# A minibinder against FMN reductase

The target was FMN reductase from an unclassified Mesorhizobium.

Target sequence: MSVLGISGGVSTPSRTTAMVNALVKAVAFRVPADTGLIEITEAAPSLFAGLSRGALGGSGEAIIQRVEKADLLVVGTPVYRASYTGALKHLFDLVDCRALTGKTVLLAATGGSPGIQIEARSRWAGQVFGVQPKPWGIGATSRSFFRPSQCYKL

Starting binder: MTPEEIVAEVMADVFLPGVDEAEAEEVDPSELPDDYAGILAPDDDDDGEVARAYQLTDGRWYLALVDRETGEIVRALLLPR

Here is the predicted structure of the unmutated complex.
């Protein structure tokens, strides 16, 4: 199984990145997994080499293909940093929406109160995946899994 | 095991109900594995939470993020040794 962490954290050190890594490790503890990490601050130059996928070049295309090929995505975002949240949004705008169909995504947020974190996750899922996600980690069970239900062409 | 089943188990651990105090001892962040220490590190993007670390009697780590003003647990992570 391939598990890809994607961190929208902007600080060094980044609590968001640390949380994403810990969640990926929690997955790898339960199953044999090939794990990876994309930090949006390191990926941003490749992802903003152009505004369309065809304009990126090899390194940007490789990042997108890693996202498309993963079996499980672990995506973390800070509540407070809209500009790097924008880079994370840009990444998913470039991903082929058909590759996201049926893909399992664990979405987590850092910072703020529990209510603000729920709102950030819901806004992020709606903006990026076009779905109404259920809150994860607040009484969440197997019946509350987030899944993309619709593709949007970029 | 499906990705959905794995997420269910991880989510149950991430937001586990409170840990029995007799099973957990609060630890200094410097005692954490390097992989976990970053979760407790200060972050310029996140100033509303205070992190606390505990080690269970079985060696697992329980990391809690606590609201600075209310003292309530915002999130807890139960992580392997």
């Amino acid at each position: 199984m391939s598990v890809l962490g994607i961190s929208g954290g902007v600080s060094t050190p980044s609590r968001t990145t640390a949380m994403v890594n810990a969640l990926v490790k929690a997955v790898a503890f339960r199953v044999p997994a090939d794990t990876g990490l994309i930090e949006i601050t390191e990926a941003a130059p490749s992802l903003f080499a152009g505004l369309s996928r065809g304009a990126l070049g090899g390194s940007g295309e490789a990042i997108i293909q890693r996202v498309e090929k993963a079996d499980l995505l672990v995506v973390g975002t800070p509540v407070y940093r809209a500009s790097y949240t924008g880079a994370l949004k840009h990444l998913f705008d470039l991903v082929d929406c058909r590759a996201l169909t049926g893909k399992t995504v664990l979405l987590a947020a850092t910072g703020g109160s529990p209510g603000i974190q729920i709102e950030a996750r819901s806004r992020w899922a709606g903006q990026v995946f076009g779905v109404q996600p259920k809150p994860w980690g607040i009484g969440a069970t197997s019946r509350s899994f987030f899944r993309p239900s619709q593709c949007y062409k970029l | 095991m499906t990705p959905e089943e794995i997420v269910a188990e991880v989510m149950a651990d991430v937001f586990l109900p409170g840990v029995d105090e007799a099973e957990a001892e609060e630890v200094d962040p410097s005692e954490l594995p390097d992989d976990y220490a970053g979760i407790l590190a200060p972050d310029d993007d996140d100033d509303g939470e205070v992190a606390r670390a505990y080690q269970l009697t079985d060696g697992r780590w329980y990391l809690a993020l606590v609201d600075r003003e209310t003292g309530e647990i915002v999130r807890a992570l139960l992580l392997p040794r």

Every structure and every change in binding described here was predicted computationally, and none was confirmed by measurement.

## The binder's fourth strand and loops

The first candidate carried Arg75Glu, in the binder's fourth strand, a change predicted to increase affinity for the target. The starting design could not be placed on the target with confidence, whereas here Glu75 lay against target Met19. With no earlier pose to compare, the benefit of reversing the charge was hard to explain. This candidate became the incumbent, the best design so far and the base for further substitutions.

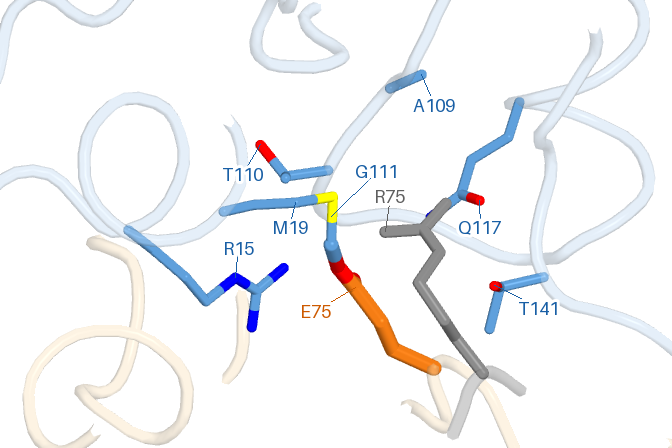
Arg75Glu near target Arg15, Met19 and Thr141, with the old side chain in gray, the new one in orange and target residues in blue. In every panel, a dashed line is a polar contact in that particular model; some don't hold up in repeat predictions, and the text doesn't count them.

With Leu16Arg + Val74Arg, in a loop and the fourth strand, the modelled association seemed to improve. Leu16 had made no lasting contact, and Val74 had only grazed target Pro114, Gln117 and Thr141. Neither arginine engaged the target steadily, so the contacts did not explain the gain, and neither could be credited alone. Both were carried forward.

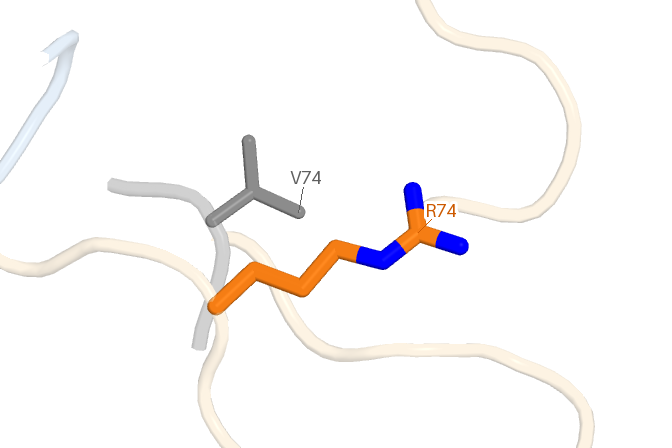
Val74Arg, with the old binder laid onto the new pose and no target residue near enough to draw.

Following Asp45Ile, in a loop, predicted affinity fell far below the incumbent's. Asp45 had rested against target Tyr80, while the isoleucine found no steady partner. The binder shifted: its Asp44 and Glu75 gained polar contacts with target Arg15, and its Phe15 left target Leu23. A branched hydrocarbon may have been a poor fit in this very acidic loop.

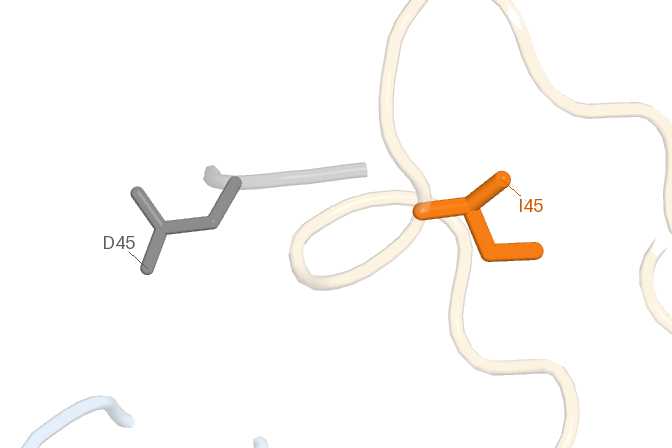
Asp45Ile, with the old binder superimposed on the new pose and no target residue within drawing range.

## The first helix and neighboring positions

Val7Ile, in the first helix, was expected to weaken binding. Valine had sat among target Leu72, Thr104 and Leu106, all on strands. Isoleucine kept both leucines but exchanged Thr104 for target Phe145. Since the chemistry hardly changed, the likely issue was shape, with one extra carbon enough to disturb the fit.

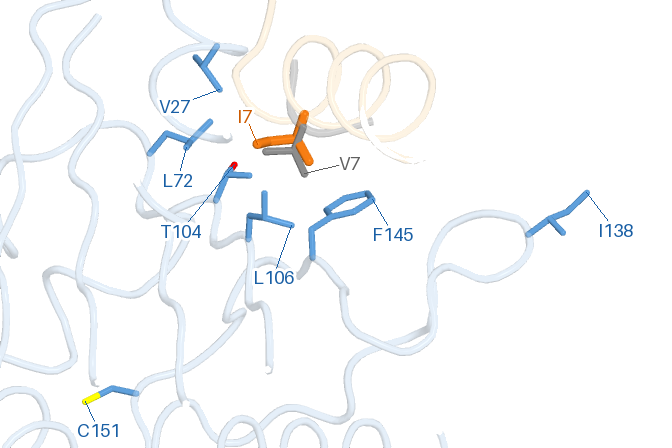
Val7Ile among target Leu72, Thr104, Leu106 and Phe145.

Within the binder's third strand, Leu65Ile made little difference to predicted affinity, and the incumbent stayed. Both side chains merely brushed target Arg15, so moving the branch point presumably had little to disrupt.

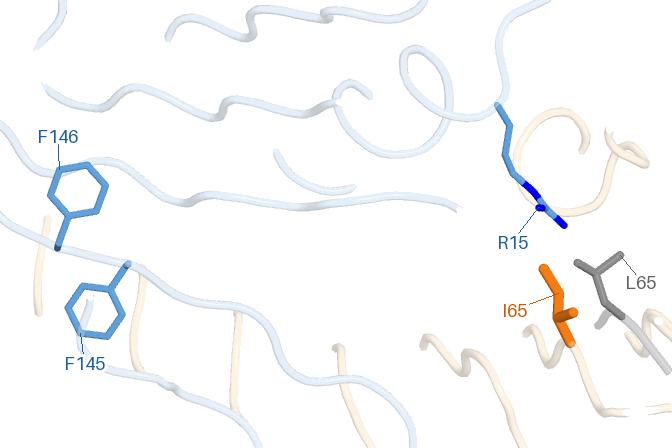
Leu65Ile with target Arg15, Phe145 and Phe146.

With Asp13Tyr, back in the first helix, the computed association seemed to deteriorate sharply. Asp13 had formed a salt bridge with target Arg30. Tyrosine still lay against that arginine but offered no negative charge, and binder Val10 lost its own contact with it. New contacts with target Ile138 and Arg143 did not compensate, suggesting that the charge pairing mattered.

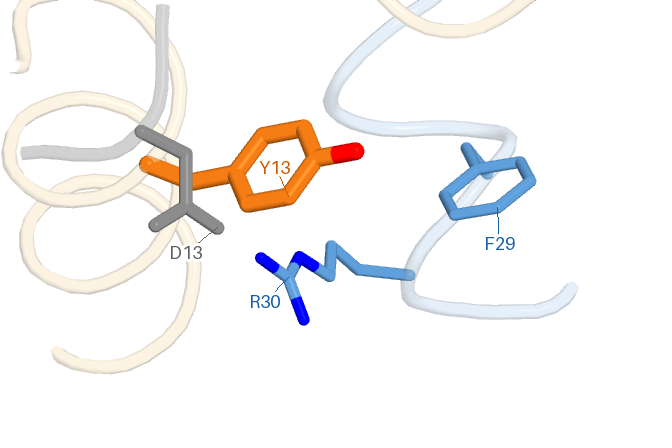
Asp13Tyr beside target Phe29 and Arg30.

Predicted affinity following Val14Met + Leu63His stayed near the incumbent's, and the pair was not kept. In the first helix, Val14 had skimmed target Leu23 and Ala26, and the longer methionine settled onto target Ala22 and Leu23. Position 63, in the third strand, had no steady partner either way. As the pose moved, binder Pro80 reached target Lys25, but binder Val7 and Leu79 left target Thr104 and Ala22, respectively. Gains and losses may have cancelled.

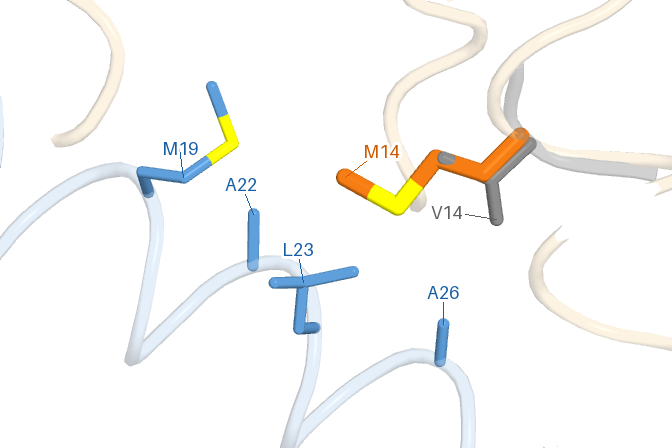
Val14Met facing target Met19, Ala22, Leu23 and Ala26.

## Across the two helices and the sheet

Ile39Tyr, in the second helix, was expected to leave binding much as it was. Isoleucine had covered target Ala18 and Met19. Tyrosine kept Met19, gave up Ala18 and met target Arg15, with a backbone hydrogen bond as well. The site apparently had room for a ring without profiting from it, and isoleucine stayed.

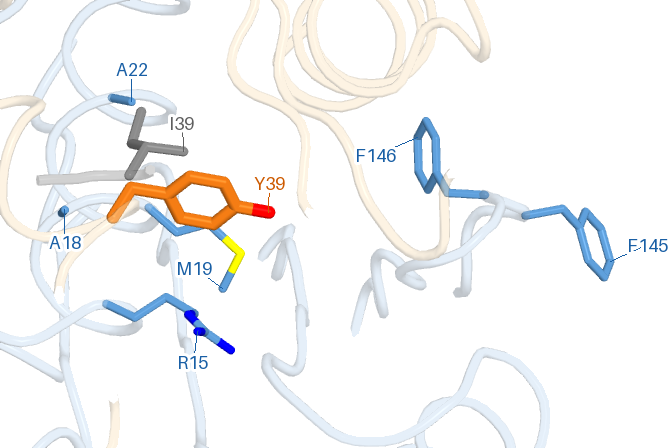
Ile39Tyr near target Arg15, Ala18 and Met19.

Within the fourth strand, Leu77Thr greatly decreased predicted affinity. Leu77 had no steady target contact in the incumbent, while threonine gained a hydrogen bond to target Arg143. But the pose shifted, and binder Val7, Phe15 and Leu79 lost their respective contacts with target Thr104, Leu23 and Ala22. Leucine's nonpolar bulk may have supported the surrounding packing in a way that a hydrogen bond could not replace.

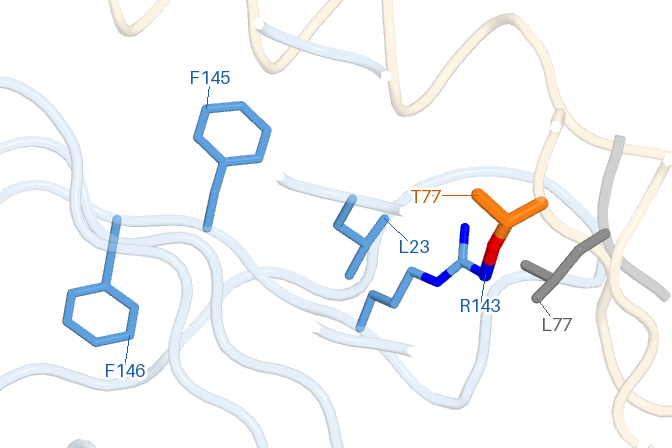
Leu77Thr with target Leu23, Arg143 and Phe145.

With Glu4Asp + Val10Lys, both in the first helix, the modelled association seemed to deteriorate badly. Glu4 had scarcely reached target Thr104, whereas aspartate hydrogen-bonded to it and formed a salt bridge with target Arg147. Val10 had nestled against target Ala26, Val27 and Arg30, and lysine kept only Arg30, adding a backbone hydrogen bond in a shifted pose. Losing nonpolar packing while bringing a positive charge near an arginine was a plausible cost, though the two substitutions were not separated.

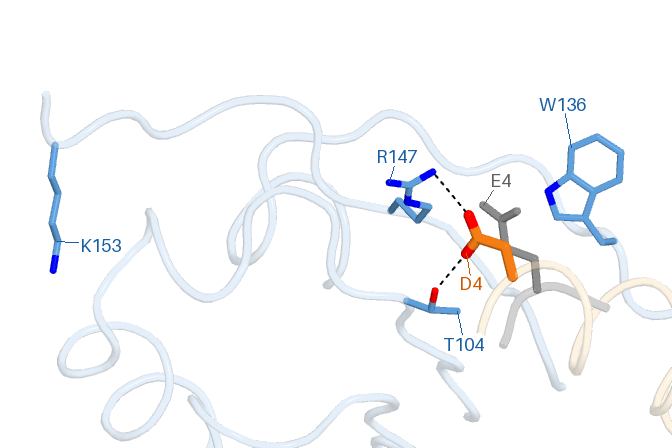
Glu4Asp near target Thr104 and Arg147.

Following Glu4Tyr + Tyr36Glu, computed affinity dropped steeply relative to the incumbent. Glu4 had lightly touched target Thr104, and Tyr36, in the second helix, had leaned on target Ala22. The candidate had no reliable pose, so there were no new contacts to interpret. A carboxylate would be a poor partner for alanine, but either substitution could have been responsible.

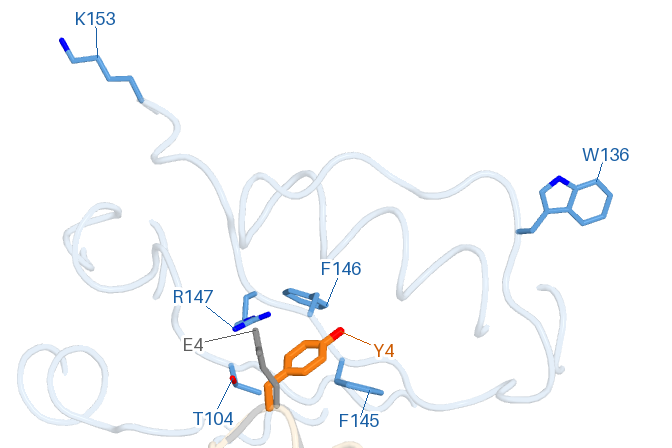
Glu4Tyr with target Thr104, Trp136 and Arg147.

Gly38Leu, in the second helix, was expected to improve binding greatly. Glycine, lacking a side chain, had made only glancing contact with target Arg15 and Ala18. Leucine spread across target Pro13, Ser14, Arg15 and Ala18, where a loop runs into a helix, and made a backbone hydrogen bond to Arg15. It probably filled space that glycine had left empty, and leucine also favors helices more than glycine does.

The pose adjusted as well. Binder Met11 reached target Ser142, and binder Pro80 reached target Lys25. Binder Asp35 traded its salt bridge with that lysine for contact with target Ala18, while binder Phe15 left target Leu23. This candidate became the incumbent.

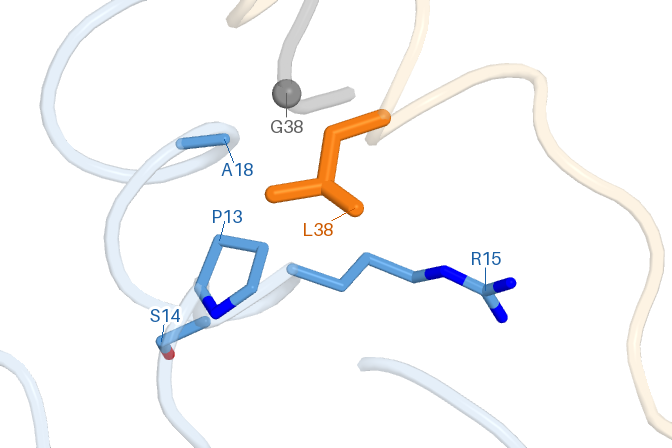
Gly38Leu against target Pro13, Ser14, Arg15 and Ala18.

## The middle of the first helix

Within the binder, Val10Leu was predicted to decrease affinity markedly. Leucine touched the same target residues as valine, Ala26 and Val27, yet the pose moved, and binder Met11 came away from target Leu106 and Ser142. Both side chains are hydrophobic, so this pointed to a restriction on size or shape: the longer one may have pushed the helix out of position.

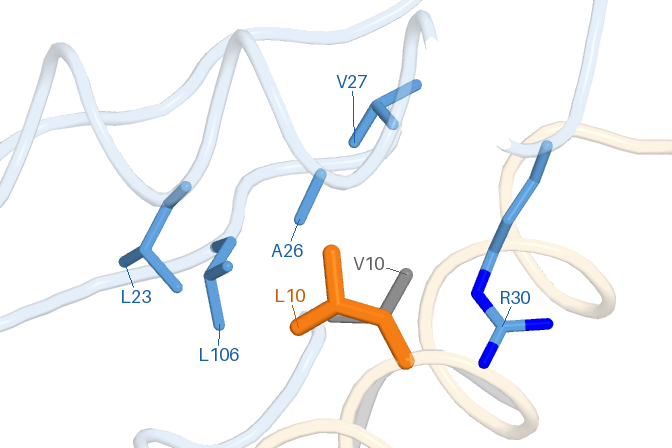
Val10Leu beside target Ala26, Val27 and Leu106.

With Ala8Ser + Met11Ile, the predicted association seemed to hold. Ala8 had grazed target Arg143, and Met11 had lain against target Leu106 and Ser142. Neither replacement kept a steady contact, although in the shifted pose binder Glu75 hydrogen-bonded to the backbone of target Ala140. Either the methionine's contacts were dispensable or their loss was offset. The incumbent was retained.

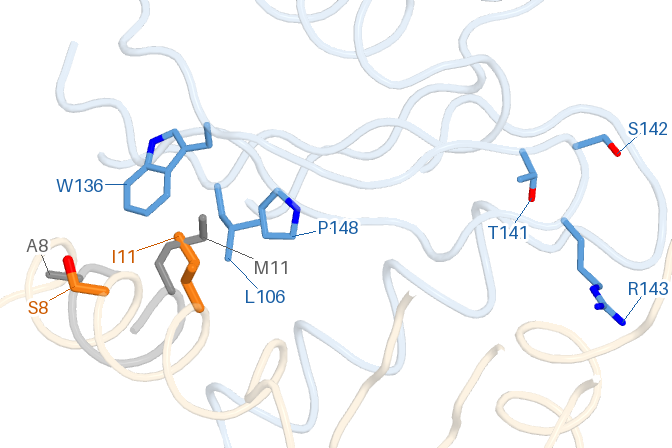
Ala8Ser + Met11Ile with target Leu106, Ser142 and Arg143.

Modelled affinity following Glu9Ala was roughly maintained, and the substitution was not adopted. Glutamate had only brushed target Arg30, while alanine rested against it, and binder Met11 lost target Ser142. Unlike Asp13, Glu9 had formed no salt bridge with that arginine, which may be why its charge could be spared.

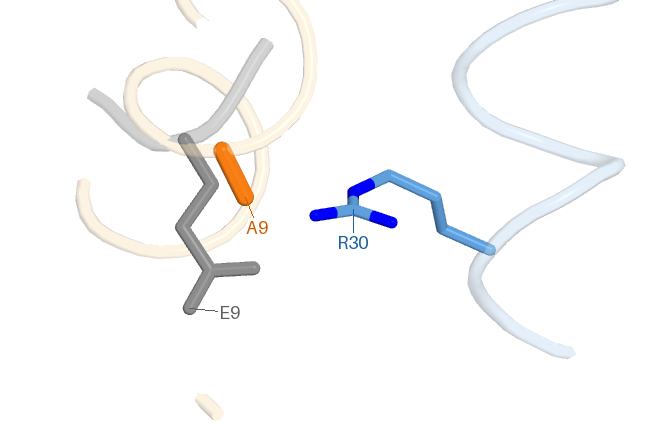
Glu9Ala next to target Arg30.

## The tail, the first helix and the strands

Pro80Phe, in the binder's C-terminal loop, was expected to weaken binding severely. Proline had fitted against Lys25, Ala26 and Phe29 on a target helix, and phenylalanine kept only the latter two. As the binder moved, several of its residues gathered on target Phe145, but its Arg81 lost a backbone hydrogen bond to target Lys25, and its Val7 and Tyr36 left target Thr104 and Ala22. Proline's compact, rigid ring probably helped position the tail.

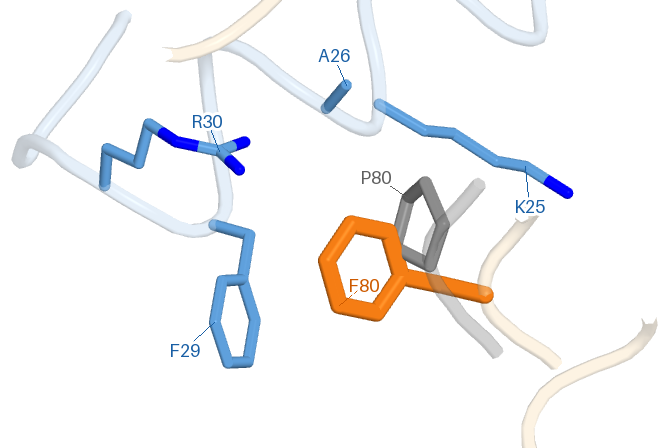
Pro80Phe with target Lys25, Ala26 and Phe29.

Within the first helix, Val10Trp caused a large decrease in computed affinity. Tryptophan reached beyond valine's partners, target Ala26 and Val27, to target Leu23, Arg30 and Leu106. However, the pose shifted, taking binder Val7 off target Thr104 and binder Met11 off target Leu106 and Ser142. The big ring seemed to win its contacts at the expense of the helix's overall fit.

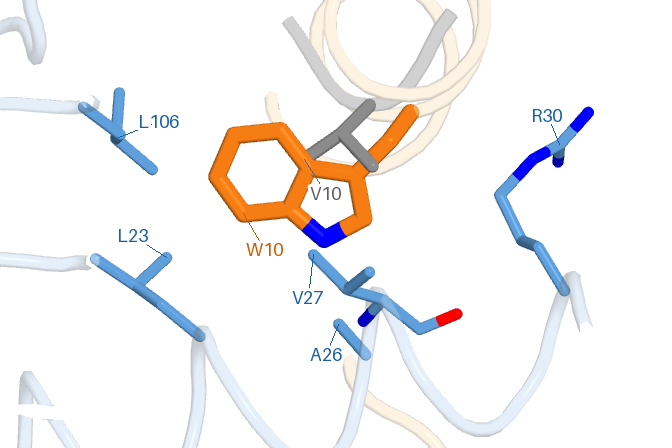
Val10Trp among target Leu23, Ala26, Val27, Arg30 and Leu106.

With Val10Tyr + Leu77Met, the modelled association seemed to deteriorate. Tyrosine met target Leu23, Ala26 and Arg30 but lost Val27. Leu77 by now touched target Met19, and methionine extended that patch to target Ala22 and Leu23. The pose moved, and binder Val7 and Met11 both lost target Leu106. This again fitted crowding at position 10, though the methionine's contribution could not be isolated.

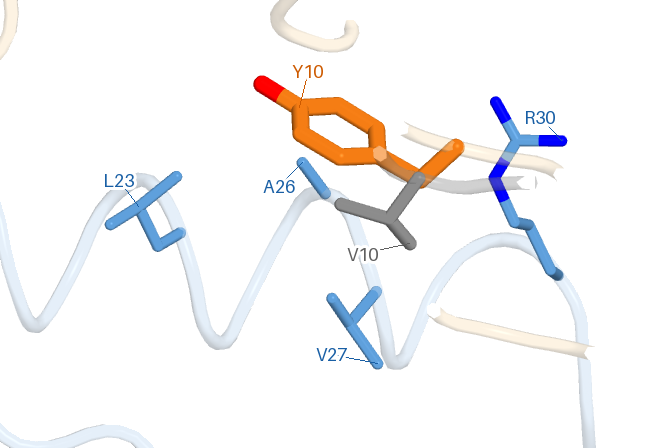
Val10Tyr facing target Leu23, Ala26, Val27 and Arg30.

Following Phe15Leu + Leu65Phe, predicted affinity was far lower than the incumbent's. In the first helix, leucine preserved phenylalanine's contact with target Thr141. In the third strand, where Leu65 had lacked a steady partner, the new ring just reached target Arg15. The binder shifted, its Asp35 returning from target Ala18 to the salt bridge with target Lys25, and its Leu38 losing target Ser14. These modest changes did not clearly explain so large a loss or single out either substitution.

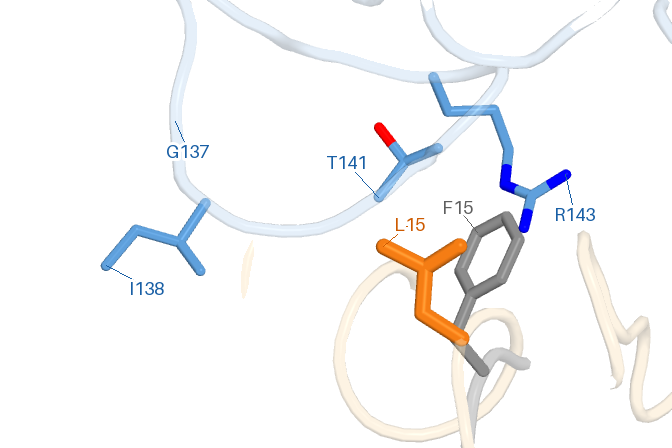
Phe15Leu near target Ile138, Thr141 and Arg143.

## The interface as a whole

The best design overall was the Gly38Leu candidate, carrying Leu16Arg + Gly38Leu + Val74Arg + Arg75Glu. It was predicted to bind far better than the starting design, with a confidently modelled interface.

Final binder: MTPEEIVAEVMADVFRPGVDEAEAEEVDPSELPDDYALILAPDDDDDGEVARAYQLTDGRWYLALVDRETGEIREALLLPR

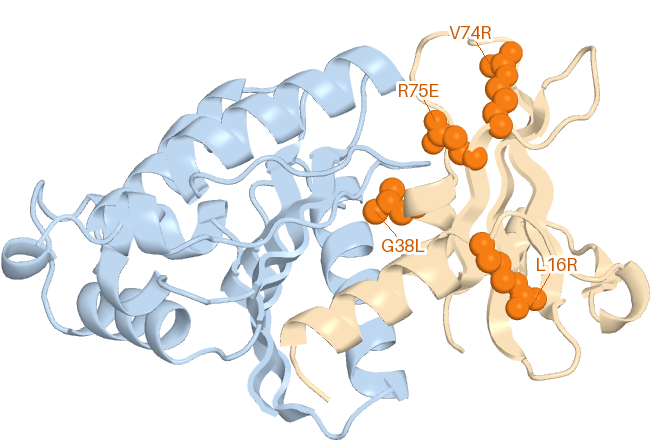
The final complex, with the target in pale blue, the binder in pale orange and side chains that differ from the start as orange spheres.

So what did this target want? The predictions favored nonpolar side chains sized to their sites. The clearest gain came from leucine at binder position 38, covering target Pro13, Ser14, Arg15 and Ala18. Nearby, binder Ile39 and Tyr36 continued the packing over target Ala18, Met19 and Ala22. In the first helix, small valines were preferred, at position 7 against target Leu72, Thr104 and Leu106, and at position 10 against target Ala26 and Val27.

The predictions also favored aspartate at binder position 13, paired with target Arg30, and proline at 80, against target Lys25, Ala26 and Phe29. Binder Glu4 and Asp43 formed further salt bridges, with target Arg147 and Arg15, though their worth was never isolated. Glu75 and the arginine pair at 16 and 74 were favored for reasons the contacts left open.

The changes to avoid, by these predictions, were added bulk at binder positions 7, 10 and 80, bulky neutral replacements for Asp13 or Asp45, and a small polar residue in place of Leu77. Extra contacts at one residue were often a poor trade when the rest of the binder lost its fit.